Mutating a minibinder against a HicB-like antitoxin

The target was a bacterial protein annotated as containing a HicB-like antitoxin domain of a toxin-antitoxin system.

Target sequence: MISSHHEYRGYVFTIEYVTEDPAFVVEFSDFPNIVTSGTTLSEAFQNACEALDLHLESLQKLRKRLPKPKHSLVVHTV

Starting minibinder sequence: MVNTEEVIEELREIIRILEEGELEKAMERLKRYYEEEEIEDPDIKEILKRIYERFAKGKFPSDREKIDDLRGRIAFVLNLLEN

All structures and binding effects described here come from prediction, and none was measured.

The first design carried the binder mutation D69->F, and predicted affinity fell sharply. In helix 4, D69 had rested against target V35 and T36 and hydrogen bonded to T36. Phenylalanine cannot make that bond and only grazed both residues, while binder R54 also lost its bond to T36. This spot probably suits a small polar group.

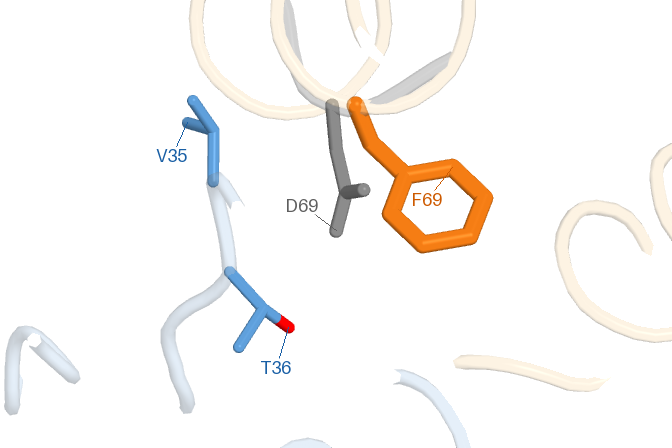
D69->F beside target V35 and T36, with the old side chain gray, the new one orange and target residues blue. Each close-up shows one of several predicted models, with close polar atoms joined by dashes; the text counts only contacts that most of the models share.

With R54->I + F76->L + L81->R, computed binding went far down from the starting level. In helix 3, isoleucine touched target L54 but lacked the arginine's hydrogen bond to T36. In helix 4, L76 kept target H55 and traded L59 for N33, while R81 left target L62. Polar and nonpolar contacts went together, so the cost cannot be assigned to one mutation.

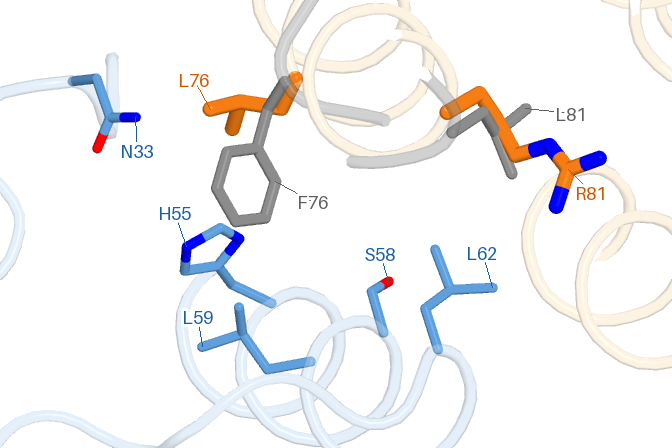
F76->L and L81->R with target N33, H55, S58, L59 and L62.

P61->L gave a poorer predicted binder than the start. This loop proline had nestled against target A23, S37, G38 and T39, whereas leucine merely brushed S37. Binder K59 also lost its backbone hydrogen bond to target N47, suggesting that the rigid ring helps shape the loop.

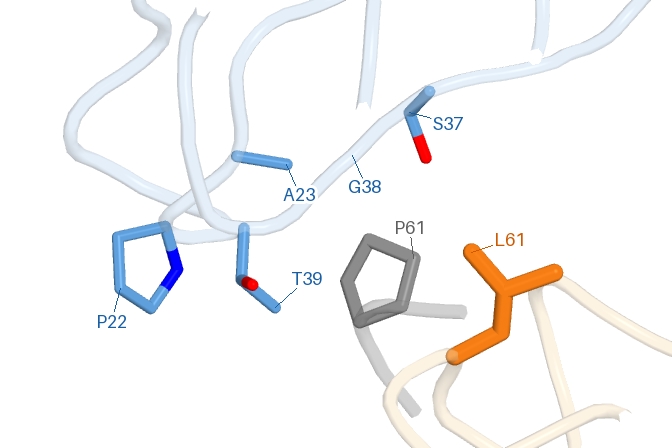
P61->L near target P22, A23, S37, G38 and T39.

L81->A was predicted to impair binding severely. Near the end of helix 4, L81 had met target L62, which alanine did not reach. Distant contacts from binder R54 and K59 also disappeared, so this leucine pair may help seat the whole binder.

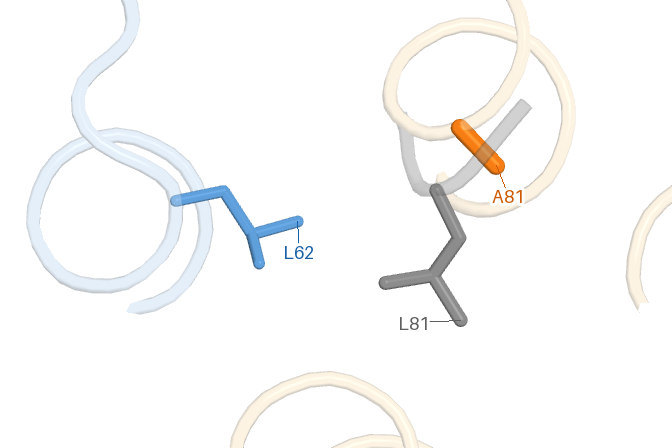
L81->A beside target L62.

The modelled interface deteriorated greatly with I47->L + R54->E + E65->V. Originally, I47 in helix 3 lay against target S58, K61 and L62, while R54 and E65 hydrogen bonded to target T36 and S37, respectively. The mutant could not be placed reliably on the target, leaving no new contacts to explain the result.

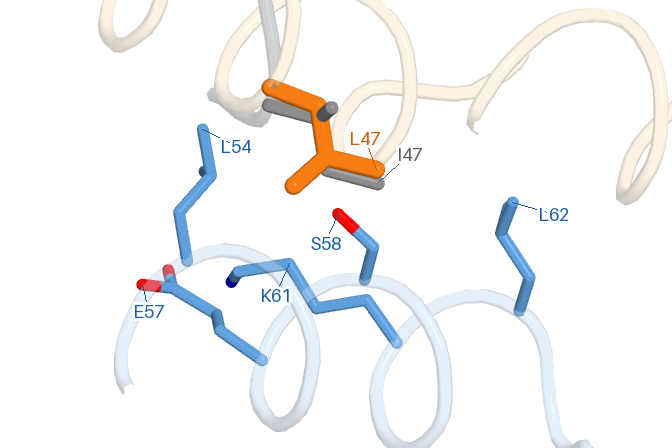
I47->L with target L54, E57, S58, K61 and L62.

D43->W + K59->G lowered predicted affinity steeply. Tryptophan in helix 3 still touched target K61 but could not keep the aspartate's salt bridge. In the loop, K59 had leaned on target E43 and bonded to N47 through its backbone, whereas glycine made only glancing contacts. A looser loop is one possible cause, though the mutations were not separated.

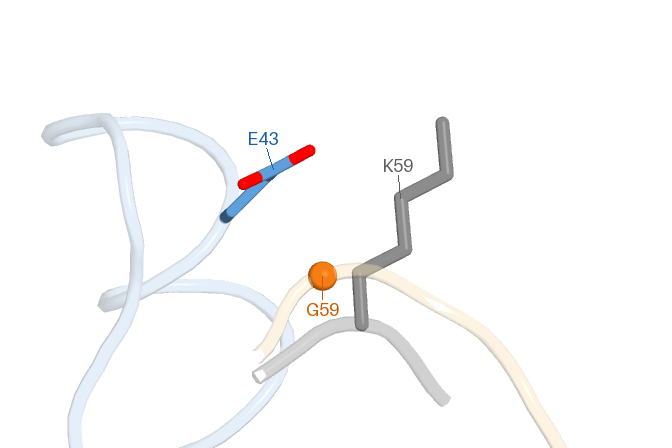
K59->G beside target E43.

L80->R left computed binding essentially unchanged, and the starting design was kept. In helix 4, arginine retained target L59 and L62 but gave up the leucine's contacts with S58 and K64. Its long hydrocarbon stem may stand in for part of a leucine.

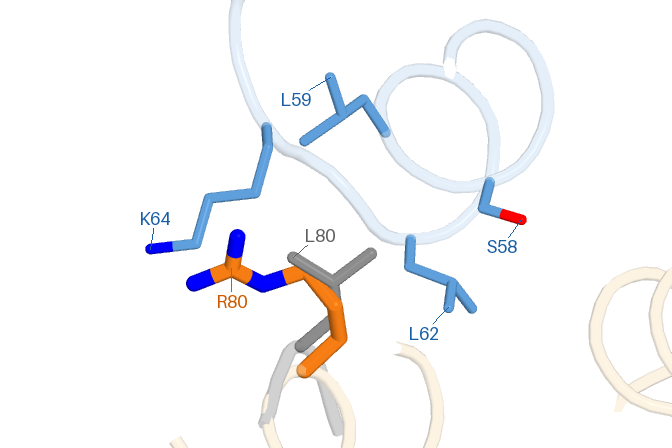
L80->R among target S58, L59, L62 and K64.

R54->H + P61->T + D69->T made a much poorer predicted binder. H54 touched target E50 and L54 without bonding to T36, and T61 kept only T39 from the proline's patch. T69 bonded to the backbone of target V35 instead of to T36. The new contacts apparently did not compensate for those lost around T36 and the binder's loop.

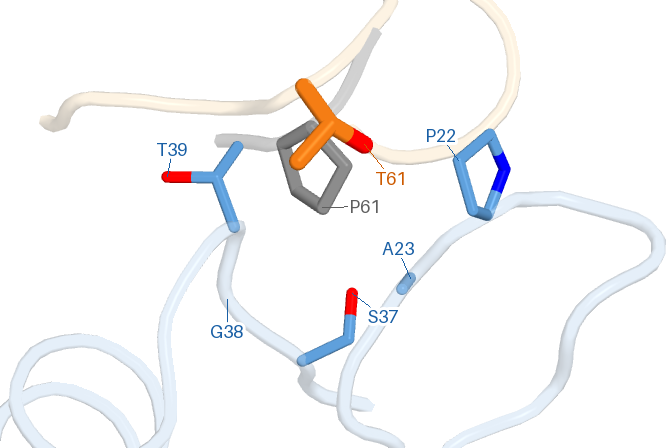
P61->T near target P22, A23, S37, G38 and T39.

With E65->M, predicted affinity rose, and this became the best design so far. The glutamate in helix 4 had hydrogen bonded to target S37 but sat close to the negatively charged D21. Neutral methionine lay against D21, A23 and S37. Removing repulsion and adding nonpolar contact probably outweighed the lost hydrogen bonds, including that from binder R54 to target T36.

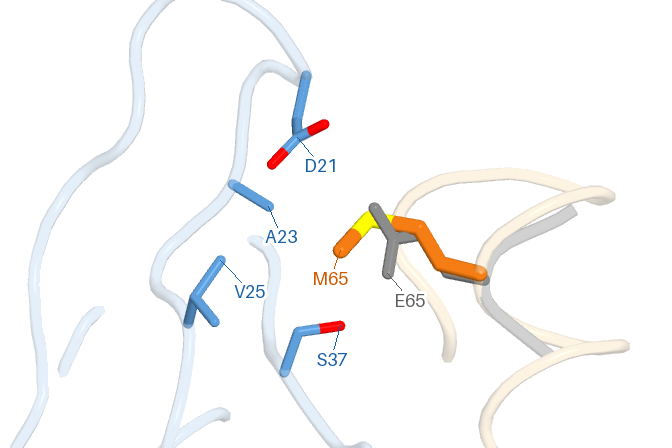
E65->M with target D21, A23, V25 and S37.

Adding G58->R + G72->M improved the modelled interface over the M65 design, and both mutations were carried forward. Neither glycine had offered much contact. From the loop, R58 formed salt bridges with target E43 and E50 and hydrogen bonds with Q46 and N47. From helix 4, M72 covered target N33 and V35. Either or both could account for the gain.

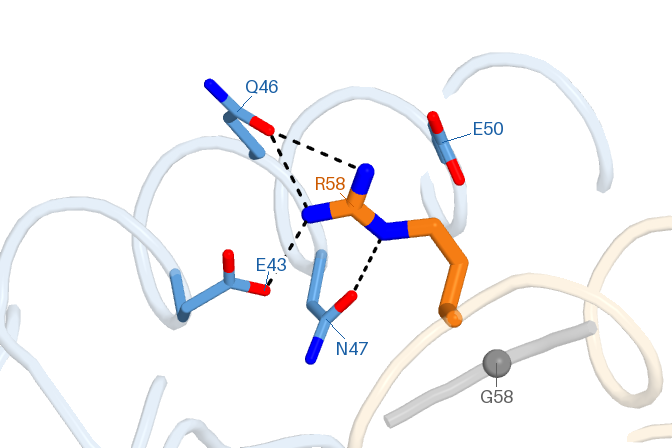
G58->R facing target E43, Q46, N47 and E50.

P61->Q + R73->W + L81->M sent computed binding far below that of the best design so far. Q61 bonded to the backbone of target P22 but kept only T39 from the proline's patch. In helix 4, W73 stayed against target L54 and H55 without the arginine's hydrogen bond to H55, and M81 scarcely reached L62. Any of these losses could have contributed.

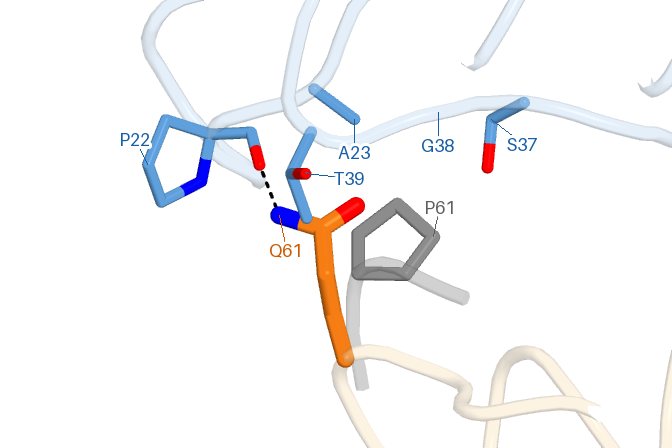
P61->Q near target P22, A23, S37, G38 and T39.

D43->N made no appreciable difference to predicted affinity and was not kept. Asparagine preserved the contact with target K61 without the salt bridge. That charge pair therefore seemed dispensable, which also makes it an unlikely explanation for the earlier result with D43->W + K59->G.

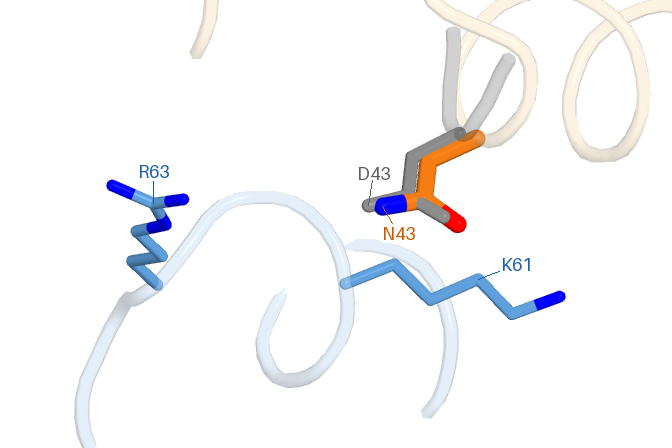
D43->N near target K61 and R63.

The modelled interface deteriorated markedly with I51->W. The isoleucine in helix 3 had touched target L54, and tryptophan added contact with H55 and a hydrogen bond to S58. However, binder D43 lost its salt bridge to target K61 and binder R54 its bond to T36. The bulky ring may have pushed the helix out of position.

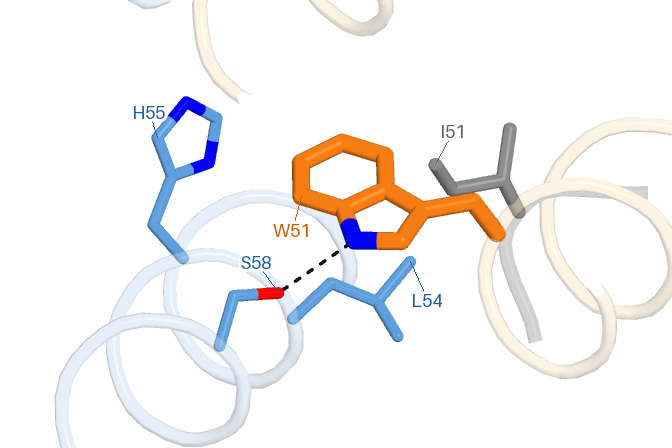
I51->W with target L54, H55 and S58.

E46->D + R58->S + M65->Y was predicted to improve binding and became the best design so far. In helix 3, D46 formed a salt bridge with target K61, though it remained near the like-charged E57. Binder S58 gave up the arginine's network for a hydrogen bond to target E50. Y65 bonded to target D21 and spread over A23, V25 and S37. Tyrosine's ring and hydroxyl plausibly suit that mixed surface, but its contribution was not isolated.

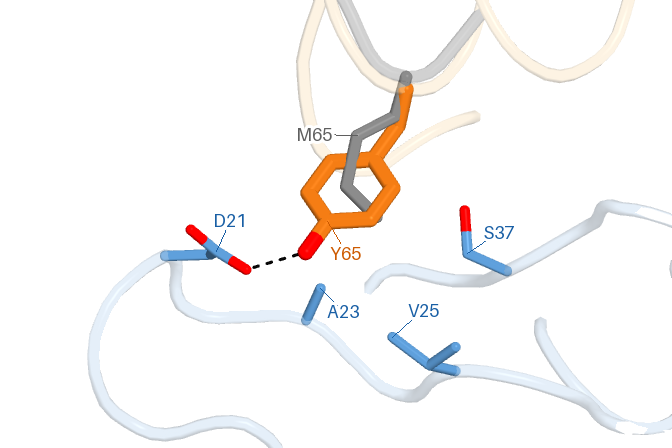
M65->Y with target D21, A23, V25 and S37.

Against this Y65 design, T4->V + R64->K + D68->E left computed binding about level and was not retained. Position 4, in helix 1, made no lasting target contact before or after. In helix 4, K64 lost the arginine's faint contact with target D21, and E68 skimmed V35 as the aspartate had. These were mild changes at or beyond the rim of the interface.

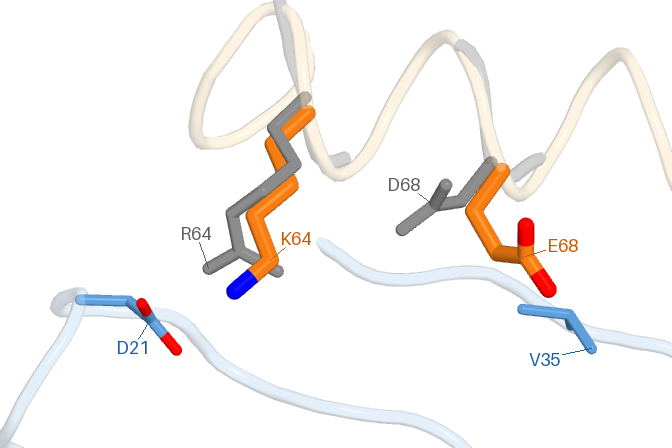
R64->K and D68->E near target D21 and V35.

S58->R + K59->S gave neither a better nor a poorer predicted binder and was also set aside. R58 regained its salt bridge with target E50 and its hydrogen bonds to Q46 and N47. S59 hydrogen bonded to target E43 and preserved the backbone bond to N47. The loop seemed to accept different polar side chains while that backbone contact held.

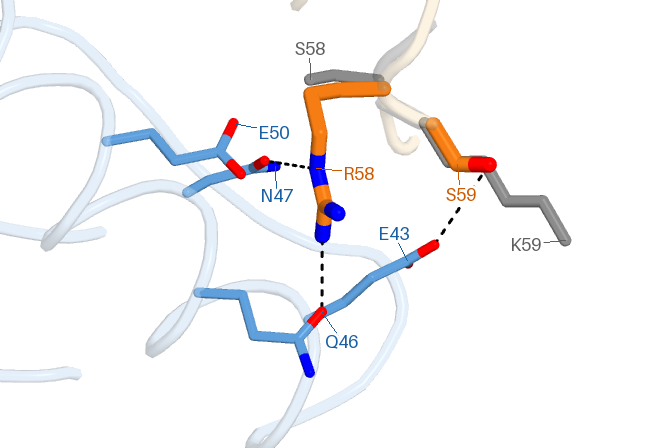
S58->R and K59->S facing target E43, Q46, N47 and E50.

With D43->E + D68->W, predicted affinity held roughly steady, and neither mutation was adopted. Binder E43 touched target K61 much as the aspartate had. W68 settled against target V25 and V35, but neighbouring binder D69 lost contact with V35, so the gain and loss may have cancelled.

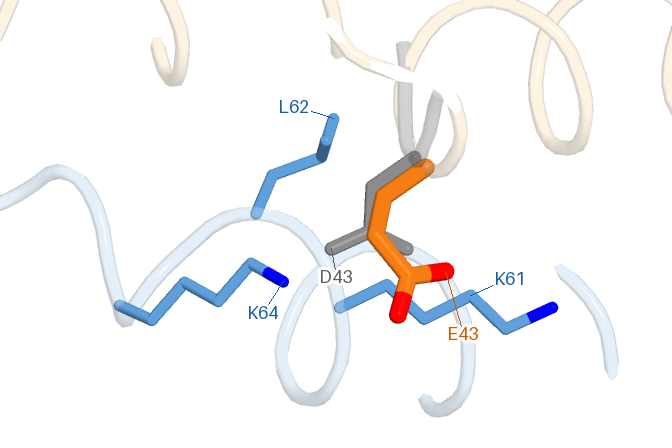
D43->E near target K61, L62 and K64.

The best design overall differed from the start by E46->D + G58->S + E65->Y + G72->M. It was a far better predicted binder, and its interface was modelled with confidence.

Final minibinder sequence: MVNTEEVIEELREIIRILEEGELEKAMERLKRYYEEEEIEDPDIKDILKRIYERFAKSKFPSDRYKIDDLRMRIAFVLNLLEN

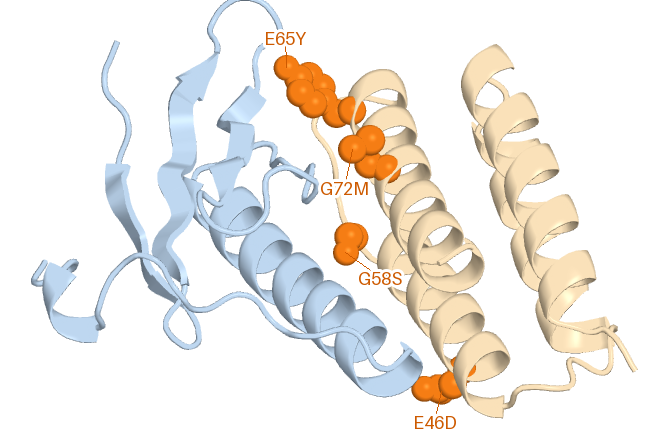
The final complex, with the target pale blue, the binder pale orange and side chains that differ from the start as orange spheres.

The predictions favor nonpolar side chains of fitting size along the target helix bearing L54, L59 and L62. Binder I47, I51, F76, L80 and L81 covered that face, with the clearest evidence for keeping I51 and L81. Around target A23 and V35 to T39, they favor a compact proline at binder position 61 and a small hydrogen bonding residue such as aspartate at 69. Position 65 did best with a large neutral side chain, methionine or tyrosine, and methionine at 72 was part of an improved combination.

Polar contacts completed the modelled interface: binder R54 with target T36, R73 with H55, R50 with E57, and D46 with K61. Serine or arginine at binder position 58 could engage target E50, alongside the backbone bond from position 59 to target N47. Positions 43, 68 and 80 allowed some variation. The predictions argue against negative charge at 65 beside target D21, bulky aromatic rings at 51 or 69, replacing P61 and shortening L81.